Substitutions in an antibody Fv against a Nitrospirales CBS domain-containing protein

The target, a CBS domain-containing protein from Nitrospirales: MATRVVTIEMDDSLEVVRDIFKKVRFHHLLVVDNQKLVGIISDRDMLKAVSTFVGTMSETTRDRATLNKRAHQIMSHHPVTVCSSCSLQEAAQLMLARGVSCLPVTTKNGEVLGIVTWKDVLRAVLDFDGFTDVS

The starting Fv: VH: DVQLQESGPGLVKPSQSLSLTCSVTGYSITGDAYWSWIRQFPGNKLEWMGYISSSGSTNFNPSLKSRFSITRDTSKNQFFLKLNSVTTEDTATYYCTRVNRGILAMDFWGQGTSVTVSS VL: DIQLTQTTSSLSASLGDRVTISCRASQDVGILLNWYQQKPDGTVKLLIYYASLLQSGVPSRFTASGSGRDYSLAISNLEQEDIATYFCQQFDGFLDTFGGGTKLEIK

Numbering is sequential along each chain. Binder residues are labelled VH or VL, and unlabelled residues belong to the target. The site combines a strand carrying Thr7 and Glu9, a helix carrying Glu15, Val16, Asp19 and Lys23, and loops contributing Arg4, Asp11, Asp12, Val24, Gln35 and Arg70. All structures and binding outcomes here come from computation rather than measurement.

Trial 1 pairs VH R101N with VL Y49W. VH Arg101 salt-bridges Asp12, hydrogen-bonds to the Thr7 backbone and rests on Val16, while VL Tyr49 lies against Lys23. With these substitutions, the predicted hold on the target loosens. No reliable pose emerges, but losing the salt bridge is a plausible cost.

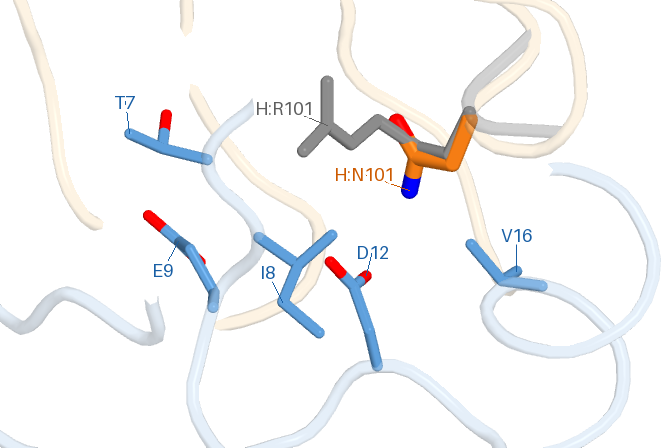
VH R101N overlaid on the earlier pose near Thr7, Asp12 and Val16, with the old side chain gray, the new one orange and target residues blue. Here and below, any dashes link polar atoms that lie close in one sampled model; the text counts only contacts that most of the models share.

Trial 2 combines VH S57N, N59L and R101D. VH Ser57 and VH Asn59 hydrogen-bond to Asn34 and Gln35, respectively, and the arginine pairs with Asp12. Predicted affinity worsens. The pose is uncertain, though an aspartate facing Asp12 could turn attraction into repulsion.

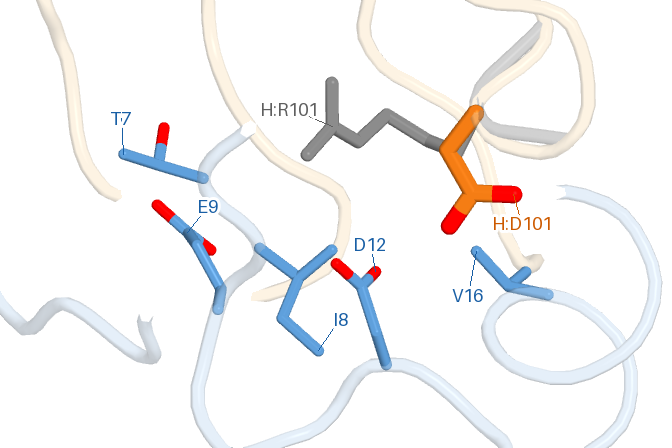
VH R101D overlaid on the earlier pose near Glu9, Asp12 and Val16.

Trial 3 introduces VH S54F and VL G93N, where neither old residue has a steady contact. This binder is predicted to stick better and becomes the baseline. VH Phe54 lies against Asp11, and VL Asn93 hydrogen-bonds to both the backbone and side chain of Thr7. Meanwhile, Glu9 trades hydrogen bonds from VH Ser53 and VH Ser55 for one from VH Tyr51. Engaging two idle positions probably helps, though their contributions cannot be separated.

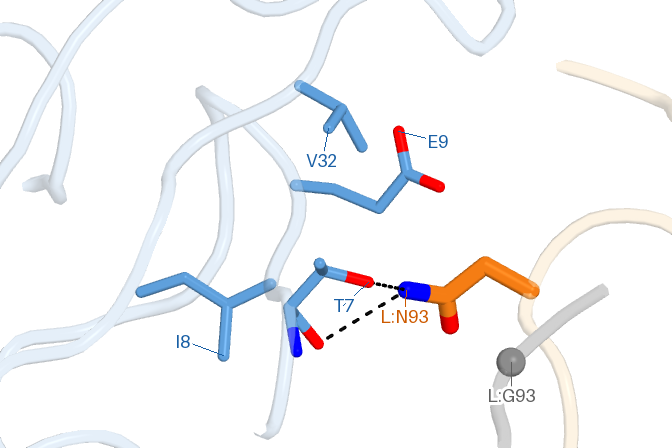
VL G93N with Thr7, Ile8 and Glu9.

Trial 4 makes VL Y49W and L53P beside Lys23, which the tyrosine rests against and the leucine only grazes. Modelled binding appears greatly diminished. There is no dependable pose, but proline may distort the loop, or tryptophan may crowd the lysine.

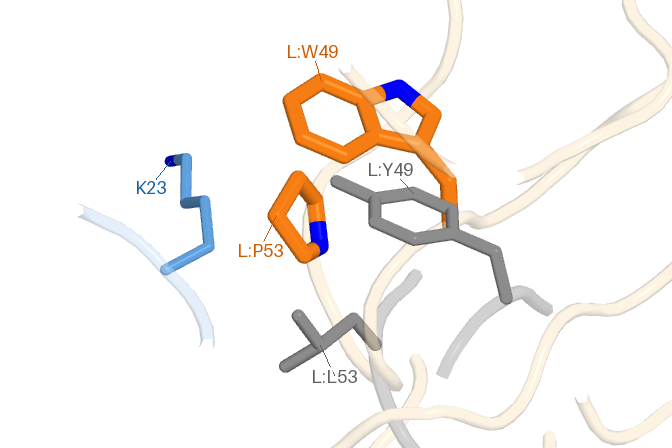
VL Y49W and L53P with Lys23.

Trial 5 tries VH Y34W and VL F94Y, whose old rings touch Glu9 and Gln35, respectively. Predicted affinity is gained, and both are carried forward. VH Trp34 still lies against Glu9. VL Tyr94 hydrogen-bonds to Glu9 and the backbones of Asn34 and Gln35, and also touches Val32. Elsewhere, VH Phe54 reaches Arg70 and VH Tyr51 releases Glu9. The added hydroxyl likely suits this polar patch, although the tryptophan may contribute too.

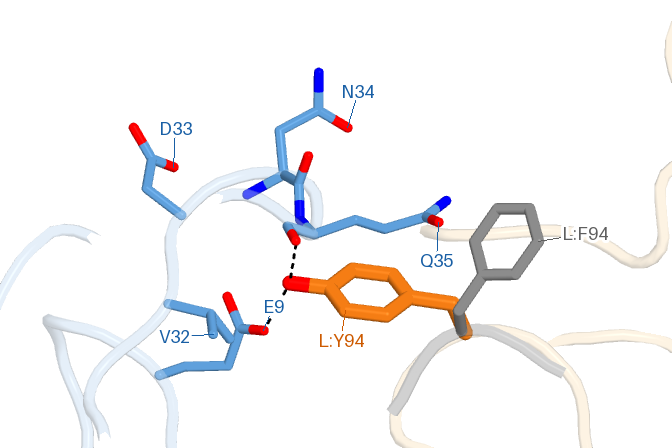
VL F94Y with Glu9, Val32, Asn34 and Gln35.

Trial 6 combines VH D32N, S55T and G102A. VH Asp32 salt-bridges Arg70, hydrogen-bonds to Ser13 and touches Val16, but sits near the like-charged Glu15. VH Ser55 brushes Asp11, and VH Gly102 skims Val16, Asp19 and Ile20. The computed hold loosens sharply. Without a trustworthy pose, the contacts do not explain why.

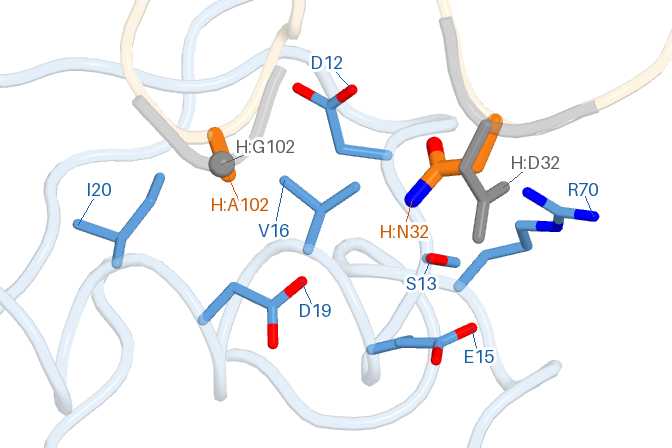
VH D32N and G102A overlaid on the earlier pose near Ser13, Glu15, Asp19 and Arg70.

Trial 7 joins VH L104F to VL L32D and Y94F. VH Leu104 grazes Val6 and Thr7, VL Leu32 rests on Val6, and VL Tyr94 bonds to Glu9 and the loop backbone. Predicted affinity worsens greatly, leaving no settled pose. Removing the hydroxyl and placing a charge beside nonpolar Val6 are both plausible penalties.

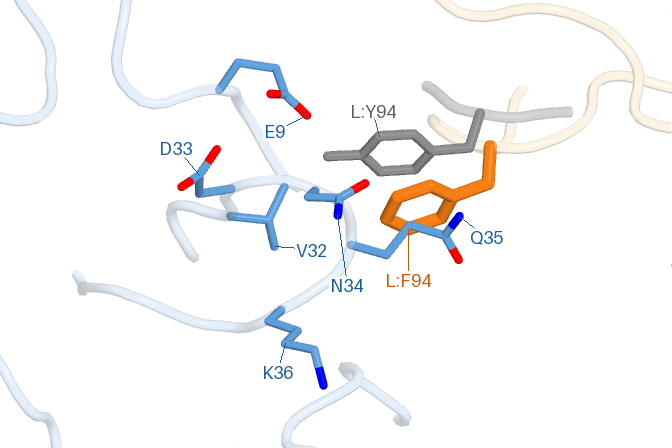
VL Y94F overlaid on the earlier pose near Glu9, Asn34 and Gln35.

Trial 8 makes VH D32N, S53K and S57G. The aspartate still sits by Ser13, Glu15 and Arg70, and neither serine has a steady contact. This binder is expected to stick better than the baseline and replaces it. VH Asn32 hydrogen-bonds to Ser13 and Glu15, VH Lys53 salt-bridges Glu9, and VH Gly57 makes no lasting contact. A better match to these acidic residues probably outweighs two lost salt bridges, one to Arg70 and one from VL Asp92 to Arg4. VH D32N alone is therefore unlikely to explain trial 6.

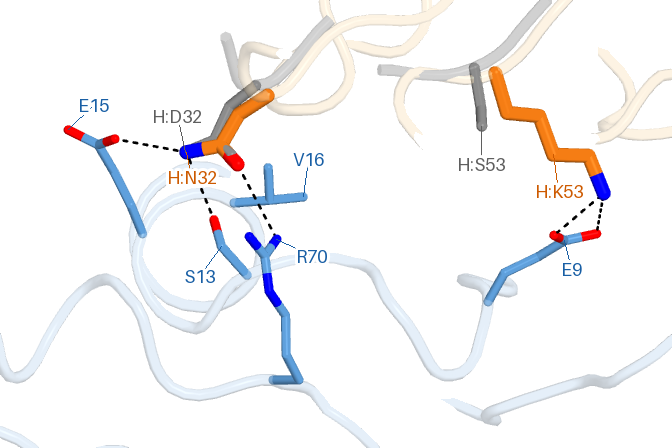
VH D32N and S53K with Glu9, Ser13, Glu15 and Arg70.

Trial 9 pairs VL I31S with VL N93Y. The isoleucine covers Val24 and Phe26, and the asparagine hydrogen-bonds to Thr7. Computed binding appears much diminished. The pose is unresolved, but serine probably gives up hydrophobic packing, and tyrosine may be too large to reproduce the amide's bonds.

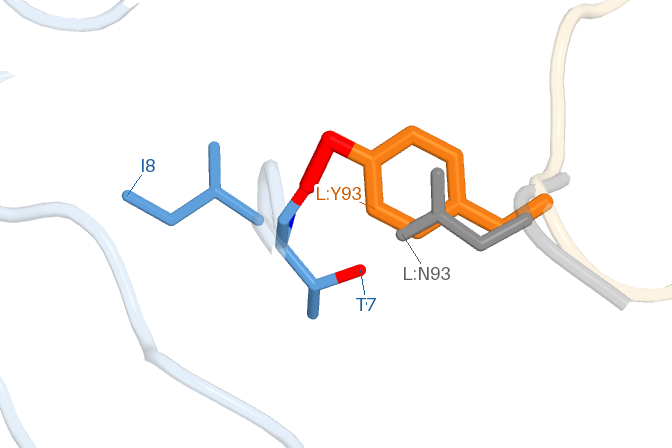
VL N93Y with Thr7 and Ile8.

Trial 10 introduces VH G102Y and VL Y94R, replacing the glycine beside the helix and the tyrosine spanning Glu9, Val32 and Gln35. Much predicted affinity is lost, and no convincing pose remains. Arginine could pair with Glu9 but may miss the ring's packing, while the new tyrosine may collide with the helix.

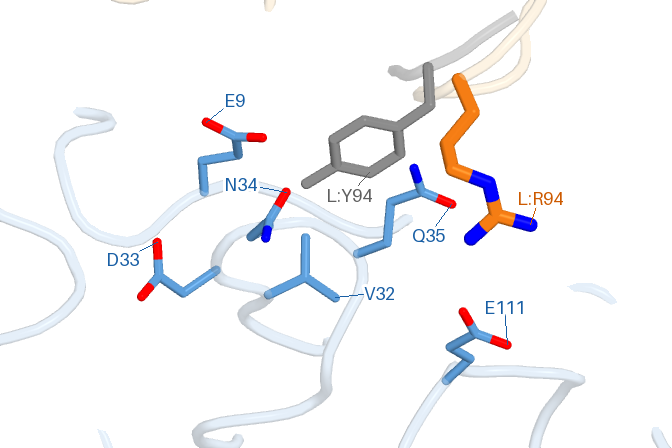
VL Y94R overlaid on the earlier pose near Glu9, Val32 and Gln35.

Trial 11 combines VH R101I with VL I31L and N93Q. The old residues engage Asp12 and Val16, Val24 and Phe26, and Thr7, respectively. The modelled hold loosens markedly, with no reliable geometry to inspect. Isoleucine cannot keep the salt bridge, and even the two conservative substitutions may upset the fit.

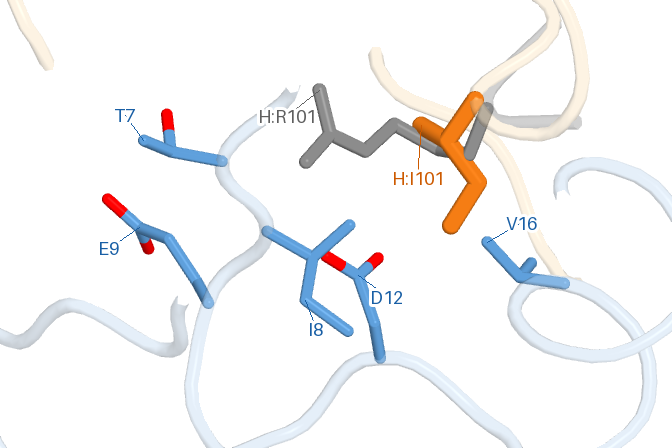
VH R101I overlaid on the earlier pose near Asp12 and Val16.

Trial 12 tries VH G102A and VL D96S. The glycine skims the helix, and the aspartate has no steady contact. Predicted affinity is roughly maintained, so the baseline stays. VH Ala102 rests on Asp19, VL Ser96 remains unengaged, and contacts shuffle around Arg4 and Lys23. There seems to be room for a methyl group here, with no evident benefit.

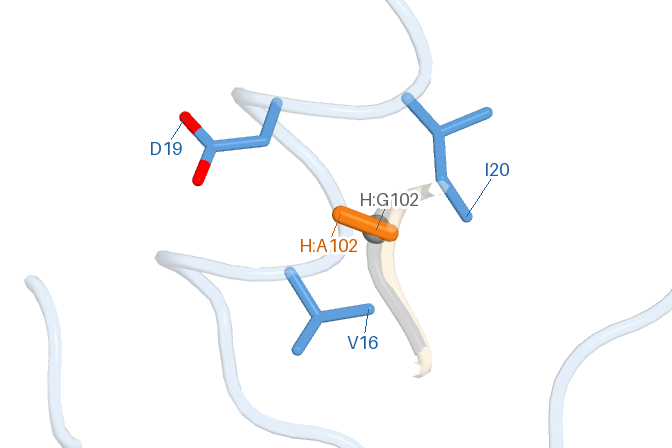
VH G102A with Val16, Asp19 and Ile20.

Trial 13 makes VH R101K and G102L, changing the partner of Asp12 and the glycine facing the helix. This binder is predicted to stick far worse than the baseline, and its pose is uncertain. Although the charge is preserved, lysine may lack arginine's reach and bonding geometry, or leucine may be too bulky.

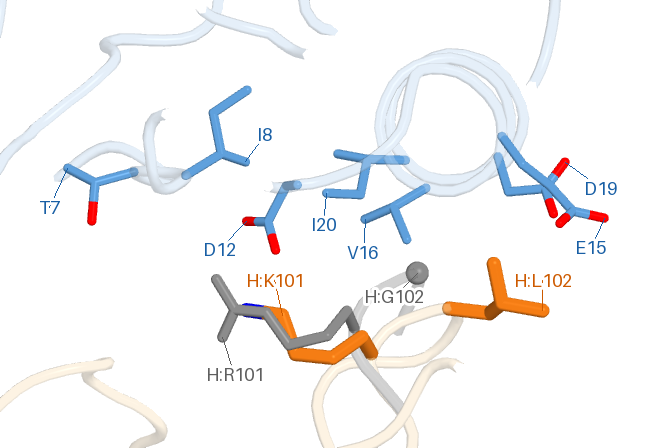
VH R101K and G102L with Asp12, Val16, Asp19 and Ile20.

Trial 14 applies VH W34Y and VL Y94F, reverting two residues that contact Glu9. Modelled binding appears diminished. VH Tyr34 hydrogen-bonds to Glu9, while VL Phe94 touches Val32, Asn34 and Gln35 without the tyrosine's hydrogen bonds. This supports a role for the VL Tyr94 hydroxyl, although the two positions again change together.

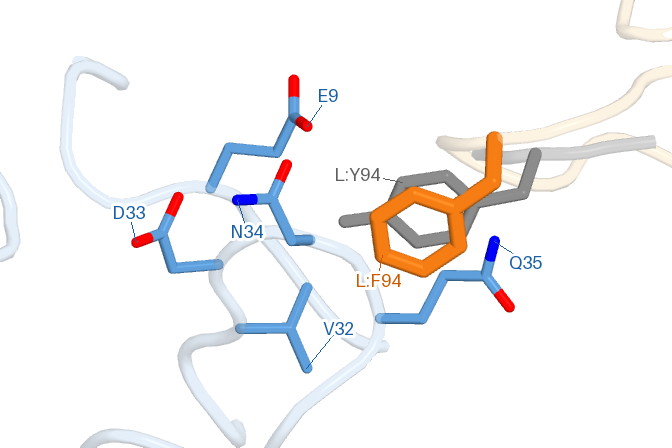
VL Y94F with Glu9, Val32, Asn34 and Gln35.

Trial 15 pairs VL V29L with VL Y50R. The valine brushes Arg4, and the tyrosine lies across Lys23 and Val24. A great deal of computed affinity is lost. No clear pose results, but replacing a ring with a positive charge beside Lys23 could cost packing and add repulsion.

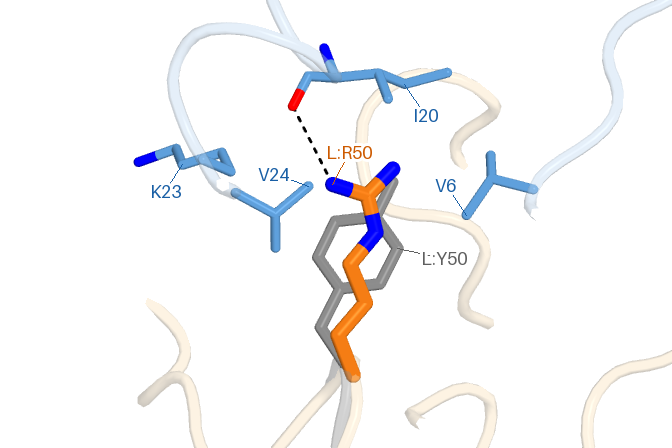
VL Y50R with Ile20, Lys23 and Val24.

Trial 16 makes VL D28E and Y94L. The backbone of VL Asp28 hydrogen-bonds to Arg4, and VL Tyr94 bonds to Glu9 and the Gln35 backbone. The predicted hold loosens. VL Glu28 only grazes Arg4, and VL Leu94 keeps just the packing against Gln35. The lost contacts likely outweigh a restored salt bridge between VL Asp92 and Arg4.

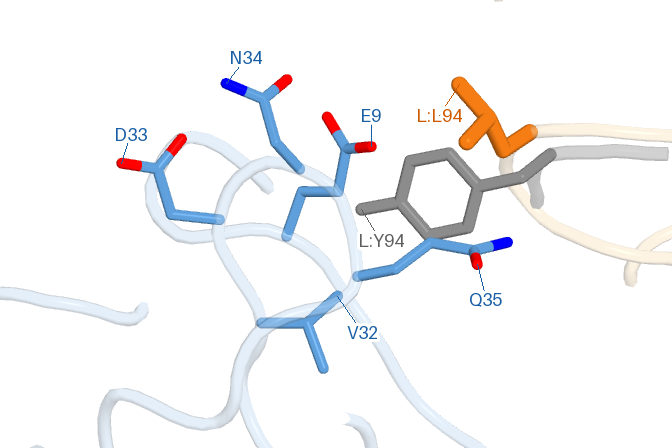
VL Y94L with Glu9, Val32 and Gln35.

The best design comes from trial 8 and is predicted to bind far better than the start, with a confidently modelled interface. It carries VH D32N, Y34W, S53K, S54F and S57G, plus VL G93N and F94Y.

Its sequence: VH: DVQLQESGPGLVKPSQSLSLTCSVTGYSITGNAWWSWIRQFPGNKLEWMGYIKFSGGTNFNPSLKSRFSITRDTSKNQFFLKLNSVTTEDTATYYCTRVNRGILAMDFWGQGTSVTVSS VL: DIQLTQTTSSLSASLGDRVTISCRASQDVGILLNWYQQKPDGTVKLLIYYASLLQSGVPSRFTASGSGRDYSLAISNLEQEDIATYFCQQFDNYLDTFGGGTKLEIK

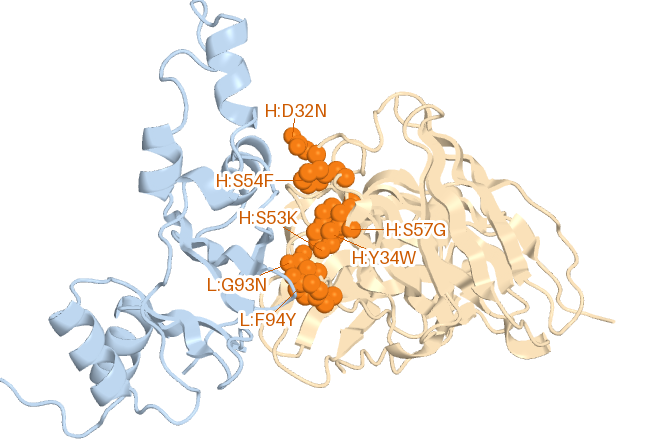
The whole final complex, with the target pale blue, the binder pale orange and side chains that differ from the start as orange spheres.

Since substitutions always come in groups, the preferences at single positions are inferences. Along the target's acidic stretch, the predictions favor positive charges and hydrogen-bond donors: VH Arg101 for Asp12, VH Lys53 for Glu9, and neutral VH Asn32 for Ser13 and Glu15. They also favor a short amide, VL Asn93, at Thr7, and a hydroxyl-bearing ring, VL Tyr94, between Glu9 and Gln35.

Aromatic packing comes from VH Trp34 on Glu9, VH Phe54 on Asp11 and Arg70, and VL Tyr49 and VL Tyr50 around Lys23, while nonpolar VL Ile31 covers Val24 and Phe26. The predictions disfavor designs that replace VH Arg101 or VL Tyr94, put a bulky residue at VH position 102, enlarge VL Asn93, or disturb the tyrosines around Lys23.